The target is a RiboL-PSP-HEPN domain-containing protein from Actinomycetes.

Target sequence: MTASEDWVYNLERLREFQEAYRLPVSDIARQAPAQALHSLRESAANAPGNYRQYLEEAIDCYEASAYRGAVLMVWAATIEHIYSVIEGHQSGFKLIEVENFKRFEKSNGYRKISKKNDLLYVNDKNFFLICEDAGVFNKNARSILDDALNTRNRCGHPTGYAVGREEVVIFIERLINNFISGAMIDWD

Starting minibinder, the first reference: DMFDDPNDDDADTISMMLRFFISKFKNKPGAAKKLAEFLKGFDAAGPNYDLEATKKSFKALPEKTRQ

Here is the predicted structure of the unmutated complex.
Amino acid sequence: MTASEDWVYNLERLREFQEAYRLPVSDIARQAPAQALHSLRESAANAPGNYRQYLEEAIDCYEASAYRGAVLMVWAATIEHIYSVIEGHQSGFKLIEVENFKRFEKSNGYRKISKKNDLLYVNDKNFFLICEDAGVFNKNARSILDDALNTRNRCGHPTGYAVGREEVVIFIERLINNFISGAMIDWD
Amino acid sequence: DMFDDPNDDDADTISMMLRFFISKFKNKPGAAKKLAEFLKGFDAAGPNYDLEATKKSFKALPEKTRQ
């Protein structure tokens, strides 16, 4: 069995789970306040084209009161965008690996970063430290990501946790406007 | 708790899977909508979502992805 066949199986499992939980959302959804929704849609419309659809669908989740889903999608898009910044930089993986080695070369789980897929195996907290050290973003940017990580963590469990509507709006706006926009990414 | 582990392994796992999906399929028509439908189901299922099966599948990632 090849690696791509294993990933196809994983994607089919995601699709099968979606089929099993096909619930009518319109009957139980509550509309977000119109002013907040308009602001979120404007922020998403200004995002880079290859992430715009994911952000618009995340805002649709928010409108349907699927707040944990919205948080998880925006987080994943934000981190994937940062991965793409590293991939697009001429020496990006080399610069990131220098800092990864300095911090973690003696860790039992150390893994050399030489390509984009290697980033998937670095936990988010360690990833942000490496990015700050490499100059992808500064300490203030890392603090924003660390705070947002707490919200992501509360939403990522299979529970009935009810994240607050206002918290979701702040989360989405901060990540789009600071990171997906590139505003806080100042890597030379 | 291991020295290198985050406190929230379950949340890390689902987020990593979503990042993989976005990375592999961001140019495929309809991919964002399929992912959103999955996440609406994850949200609605609450405690009924089988996260352990998801974690098992993700941790069995093919050796190719480790290169």
């Amino acid at each position: 069995m090849t690696a791509s066949e294993d990933w196809v199986y994983n994607l089919e499992r995601l699709r099968e789970f979606q089929e099993a939980y096909r619930l009518p959302v319109s009957d139980i959804a509550r509309q977000a306040p119109a002013q907040a929704l308009h602001s979120l849609r404007e922020s998403a419309a200004n995002a880079p084209g290859n992430y715009r659809q994911y952000l618009e669908e995340a805002i649709d989740c928010y409108e349907a009161s699927a707040y944990r889903g919205a948080v998880l999608m925006v987080w994943a898009a934000t981190i994937e965008h940062i991965y793409s910044v590293i991939e697009g930089h001429q020496s990006g993986f080399k610069l990131i690996e220098v800092e990864n080695f300095k911090r973690f070369e003696k860790s039992n789980g150390y893994r050399k970063i030489s390509k984009k897929n290697d980033l998937l195996y670095v936990n988010d907290k360690n990833f942000f430290l490496i990015c700050e050290d490499a100059g992808v973003f500064n300490k203030n940017a890392r603090s924003i990501l660390d705070d947002a990580l707490n919200t992501r963590n509360r939403c990522g469990h299979p529970t009935g946790y009810a994240v607050g509507r206002e918290e979701v709006v702040i989360f989405i706006e901060r990540l789009i406007n600071n990171f997906i926009s590139g505003a806080m990414i100042d890597w030379d | 708790d291991m020295f290198d582990d985050p406190n929230d392994d379950d949340a890390d796992t689902i987020s990593m899977m979503l990042r993989f999906f976005i990375s592999k399929f961001k140019n495929k028509p309809g991919a964002a909508k399929k992912l959103a439908e999955f996440l609406k189901g994850f949200d609605a299922a609450g405690p009924n979502y089988d996260l352990e099966a998801t974690k098992k599948s993700f941790k069995a990632l093919p050796e190719k992805t480790r290169q």

Every structure and binding outcome here is a computational prediction, and none comes from an experiment.

Problem: Which tag fits the binder's Arg19Lys variant: better, worse or tie?

Solution: Better, by prediction, so it becomes the reference. In the binder's first helix, lysine keeps arginine's salt bridge to target Asp124 and hydrogen bond to target Tyr83, and adds packing against target Leu120. It also avoids arginine's close approach to target Arg152, so reduced charge repulsion may contribute.

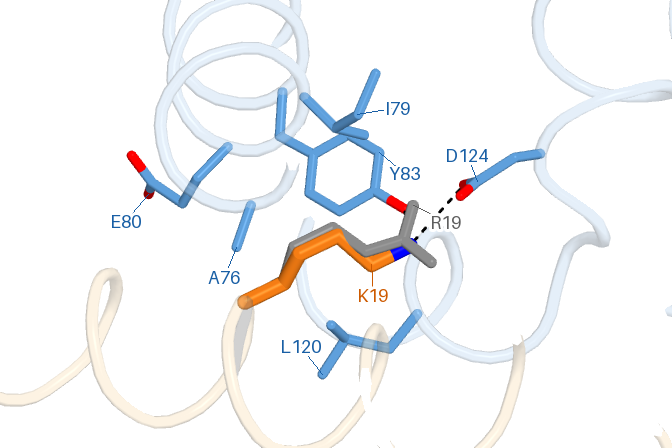
Arg19Lys, with the old side chain gray, the new one orange, and target residues including Tyr83, Leu120 and Asp124 blue. In every panel, a dashed line is a polar contact in that particular model; a bond that most other predictions lack is treated as absent in the text.

Problem: If Asp4Glu and Ala36Gly were the only differences from the reference, would binding remain the same?

Solution: Yes, predicted binding is about the same, and the reference stays. Binder loop position 4 makes no lasting contact either way. In the second helix, Ala36 rests against target Glu57 and Met73, which glycine only grazes, so that methyl group seems dispensable.

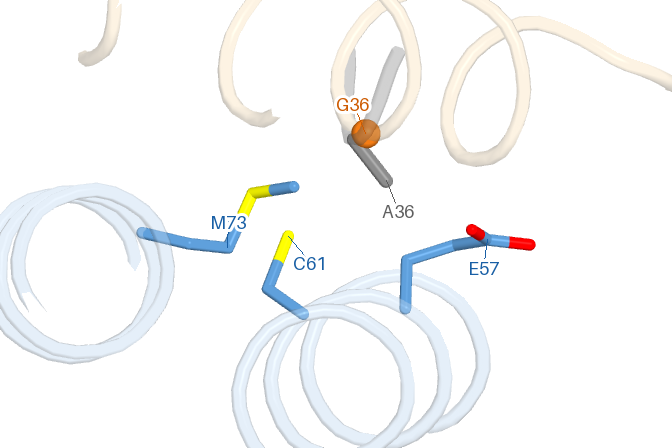
Ala36Gly beside target Glu57, Cys61 and Met73.

Problem: Is Lys26Leu something I'd regret ordering, binding-wise?

Solution: Not really; modelled binding hardly changes, and the reference stands. This binder loop residue loses a salt bridge to target Glu80 and hydrogen bonds to target Tyr51 and Ser84. Packing against target Tyr54 and escaping the like charge of target Lys116 may compensate.

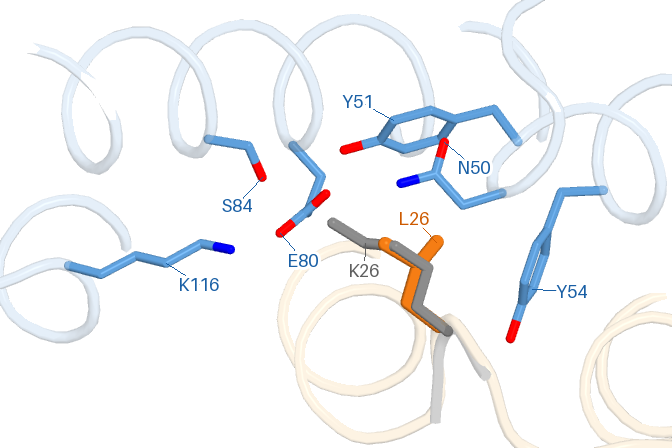
Lys26Leu among target Tyr51, Tyr54, Glu80, Ser84 and Lys116.

Problem: Does pairing Leu18Trp with Ala53Ile weaken binding?

Solution: Yes, predicted binding is far weaker, and both edits are dropped. First-helix Leu18 lies against target Leu72 and Ala76, whereas tryptophan keeps only Leu72. Third-helix Ile53 newly reaches target Phe17 and Tyr21, and the binder shifts. Tryptophan may be too bulky, but either edit could be responsible.

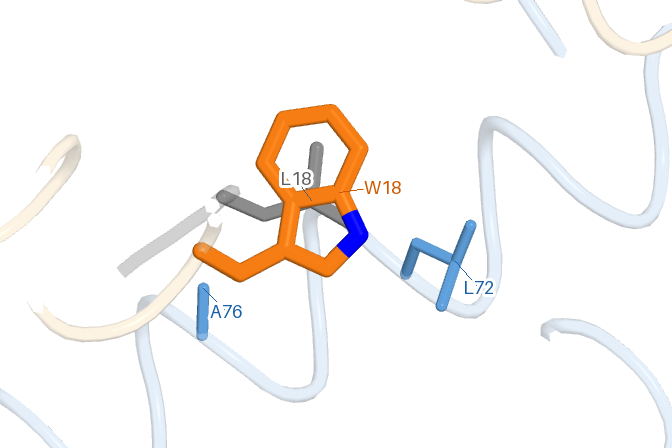
Leu18Trp beside target Leu72 and Ala76.

Problem: Could you let me know whether Ala11Gln with Lys24His is likely to hurt the interaction?

Solution: Yes, the pair is predicted to hurt it, so the reference stays. Both sit in the first helix. Ala11 nestles against target Arg152, Asn153 and Gly156, while glutamine engages only Gly156 and the binder moves. Position 24 merely brushes the target either way, making the larger residue at 11 the likelier, though unproven, cause.

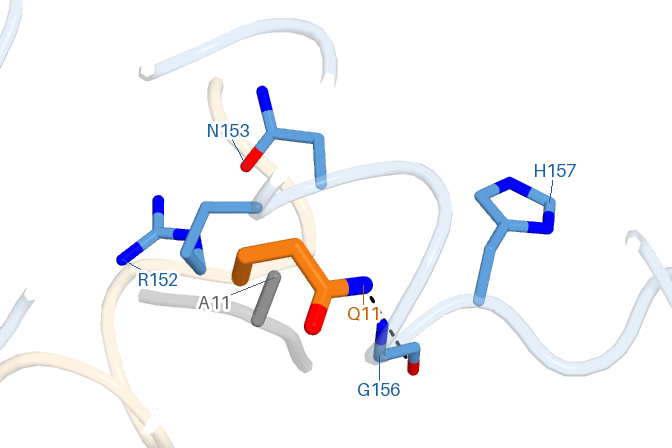
Ala11Gln near target Arg152, Asn153, Gly156 and His157.

Problem: How would you tag the Phe42Trp variant: better, worse or tie?

Solution: A predicted tie, so phenylalanine stays. In the second helix, tryptophan still leans on target Leu72 and adds packing with target Arg68 and Gly156, but the backbone hydrogen bond to Arg68 goes. Gains and losses appear to balance.

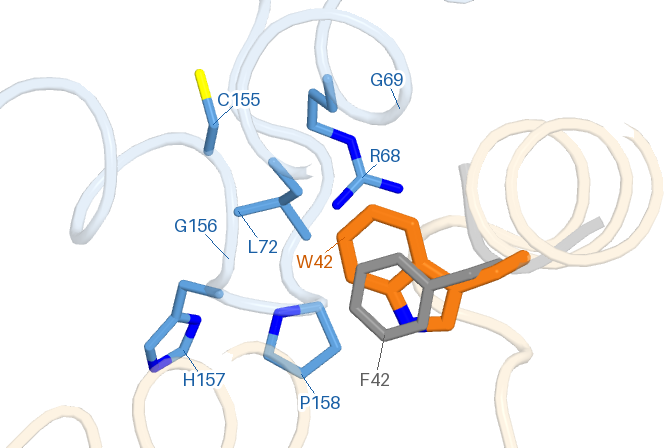
Phe42Trp beside target Arg68, Leu72 and Gly156.

Problem: With Asn7His as the only difference, would binding remain the same?

Solution: Yes, it is expected to stay much the same, and the edit is left out. This binder loop residue skims target Asn123 before and target His157 after, probably too lightly to matter.

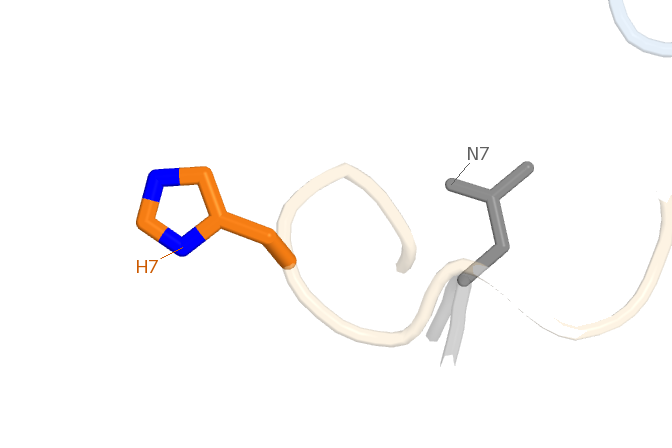
Asn7His, with the old binder overlaid on the new pose and no target residue near enough to draw.

Problem: Would I regret ordering Lys24Glu?

Solution: Not really; computed binding is essentially unchanged, and the reference holds. The first-helix lysine only grazes target Glu5, and glutamate finds no lasting partner. Tolerating a charge reversal suggests that this position contributes little.

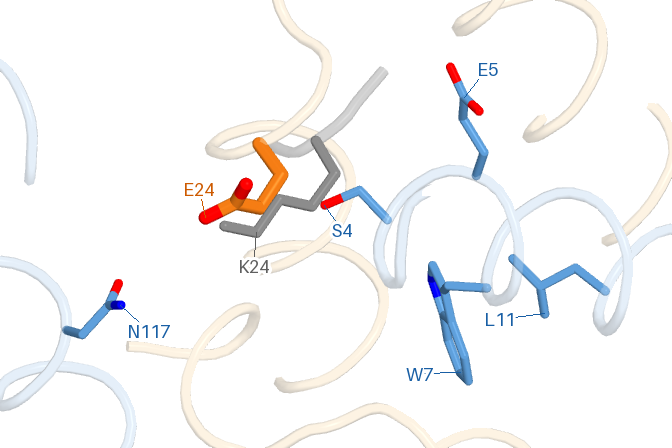
Lys24Glu with target Glu5, Trp7 and Asn117.

Problem: Does Phe42Tyr weaken binding?

Solution: No, predicted binding looks unaffected, and the reference is retained. Tyrosine keeps the packing on target Leu72 and trades the backbone hydrogen bond to target Arg68 for bonds to the backbone of target Cys155, Gly156 and His157. All three aromatic residues fare alike, so their shared packing may be what counts.

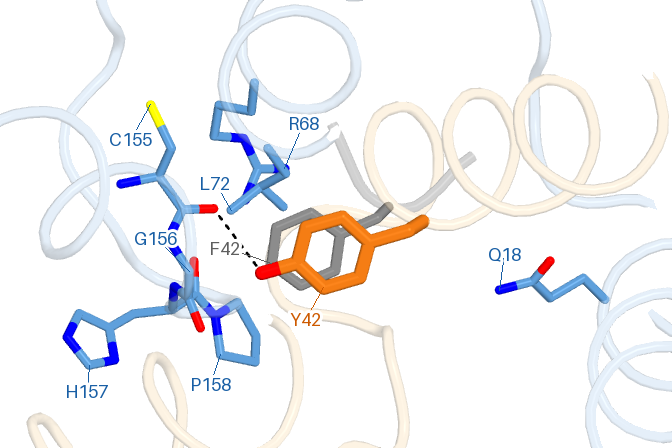
Phe42Tyr near target Leu72, Cys155, Gly156 and His157.

Problem: Could you tell me whether Thr65Glu is likely to hurt the interaction?

Solution: No, the modelled interaction is about as strong, and threonine stays. The binder shifts, but neither side chain at this third-helix position holds a target contact, which may explain the indifference.

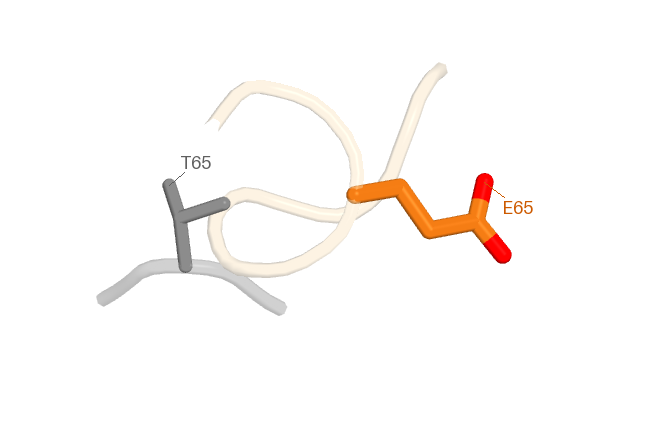
Thr65Glu, with the old binder overlaid on the new pose and no target residue within drawing range.

Problem: Is the variant carrying Asp9Ile and Leu39Gln better, worse or a tie?

Solution: Far worse, by prediction, and it is set aside. In the reference, loop residue Asp9 has no stable contact, while second-helix Leu39 covers target Gly69, Leu72 and Met73. A polar amide plausibly suits that greasy patch poorly. However, the variant cannot be placed reliably on the target, and neither edit is tested alone.

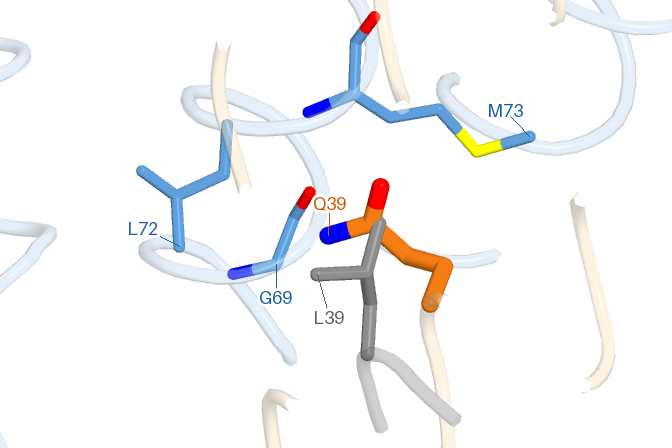
Leu39Gln overlaid on the earlier design's pose, beside target Gly69, Leu72 and Met73.

Problem: If only Asp8Phe and Asp10Pro were introduced, would binding remain the same?

Solution: No, it is predicted to increase, and this variant becomes the reference. Loop residue Asp8 has no steady partner, but phenylalanine lies against target Tyr121, Val122 and Asn123. At the start of the first helix, where proline generally fits well, position 10 moves from target His157 to Pro158. The binder shifts, and its Met2 meets target Leu120 and Tyr121. Added hydrophobic contact may explain the gain, though the credit belongs to the pair.

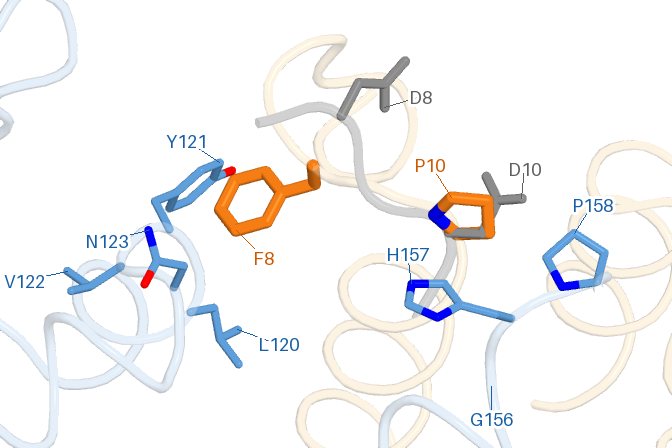
Asp8Phe and Asp10Pro with target Tyr121, Val122, Asn123, His157 and Pro158.

Problem: Is Leu18Arg an order I'd regret?

Solution: Probably; predicted binding gets far worse, so leucine stays. The variant yields no trustworthy bound structure. Binder Leu18 sits on nonpolar target Leu72 and Ala76, where burying a charge would presumably be costly.

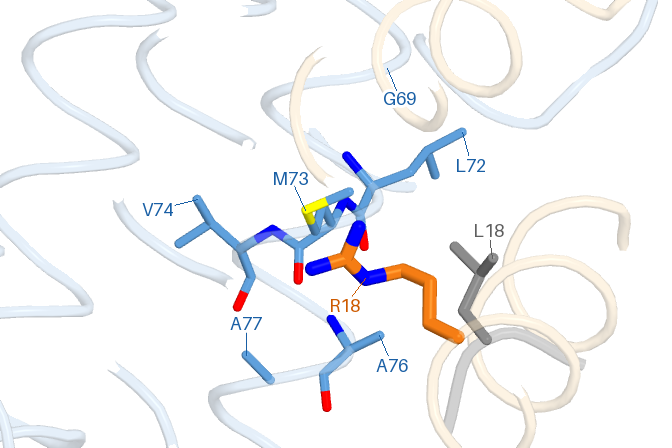
Leu18Arg overlaid on the earlier design's pose, near target Leu72, Met73 and Ala76.

Problem: Does Phe25Lys weaken binding?

Solution: Yes, it is predicted to, and the edit is dropped. Binder loop residue Phe25 hydrogen-bonds through its backbone to target Tyr54, which lysine scarcely reaches. Binder Ser23 also loses its hydrogen bond to target Lys116. Since lysine has the same backbone, the ring may help by positioning the loop.

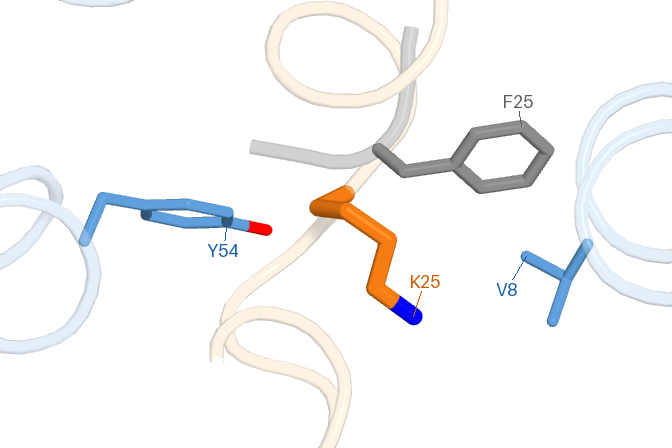
Phe25Lys with target Val8 and Tyr54, the old binder overlaid on the new pose.

Problem: Would you mind telling me whether Ala32Ile is likely to hurt the interaction?

Solution: Yes, it is expected to hurt badly, so alanine stays. Second-helix Ala32 fits against target Gln53, Tyr54 and Glu57. Isoleucine loses Gln53, the binder shifts, and its Met2, Phe8 and Pro10 each lose contacts. The branched side chain probably needs more room than this spot offers.

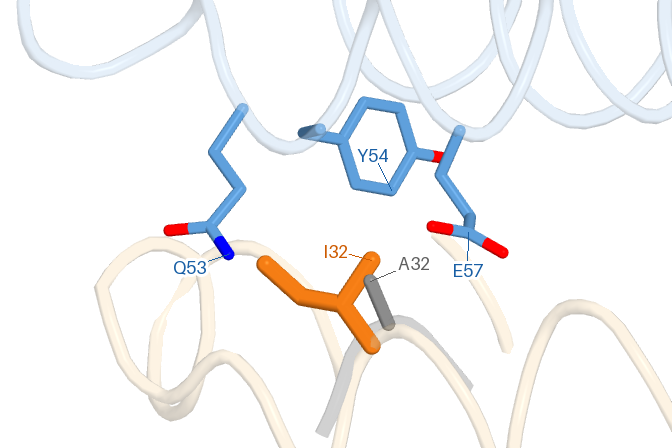
Ala32Ile with target Gln53, Tyr54 and Glu57, the old binder overlaid on the new pose.

The best design overall carries Asp8Phe, Asp10Pro and Arg19Lys, and its predicted binding is far better than the starting design's.

Final sequence: DMFDDPNFDPADTISMMLKFFISKFKNKPGAAKKLAEFLKGFDAAGPNYDLEATKKSFKALPEKTRQ

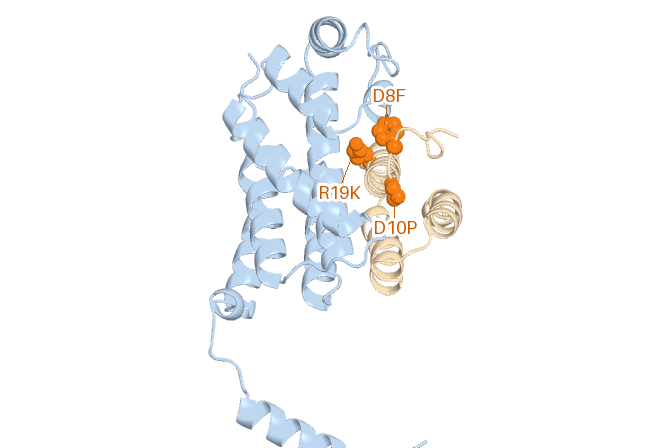
The final complex, with the target pale blue, the binder pale orange, and the side chains that differ from the start as orange spheres.

For this target, the predictions favor a hydrophobic center, with binder Leu18 and Leu39 covering target Gly69, Leu72, Met73 and Ala76. Beside them, phenylalanine, tyrosine and tryptophan serve about equally at binder position 42. Where the fit looks close, they favor alanine: clearly at binder position 32, and more tentatively at 11.

Around that center, they prefer lysine to arginine at binder position 19, paired with target Asp124 and clear of target Arg152, and phenylalanine to lysine at 25. They also favor binder Phe8 and Pro10 together, against target Tyr121 to Asn123 and Pro158. The edits tried at binder positions 4, 7, 26, 36 and 65 make little difference, as does glutamate at 24. The main things to avoid are a positive charge at 18 and extra bulk at 32. On the weaker evidence of paired edits, the predictions also discourage tryptophan at 18 and glutamine at 11 or 39.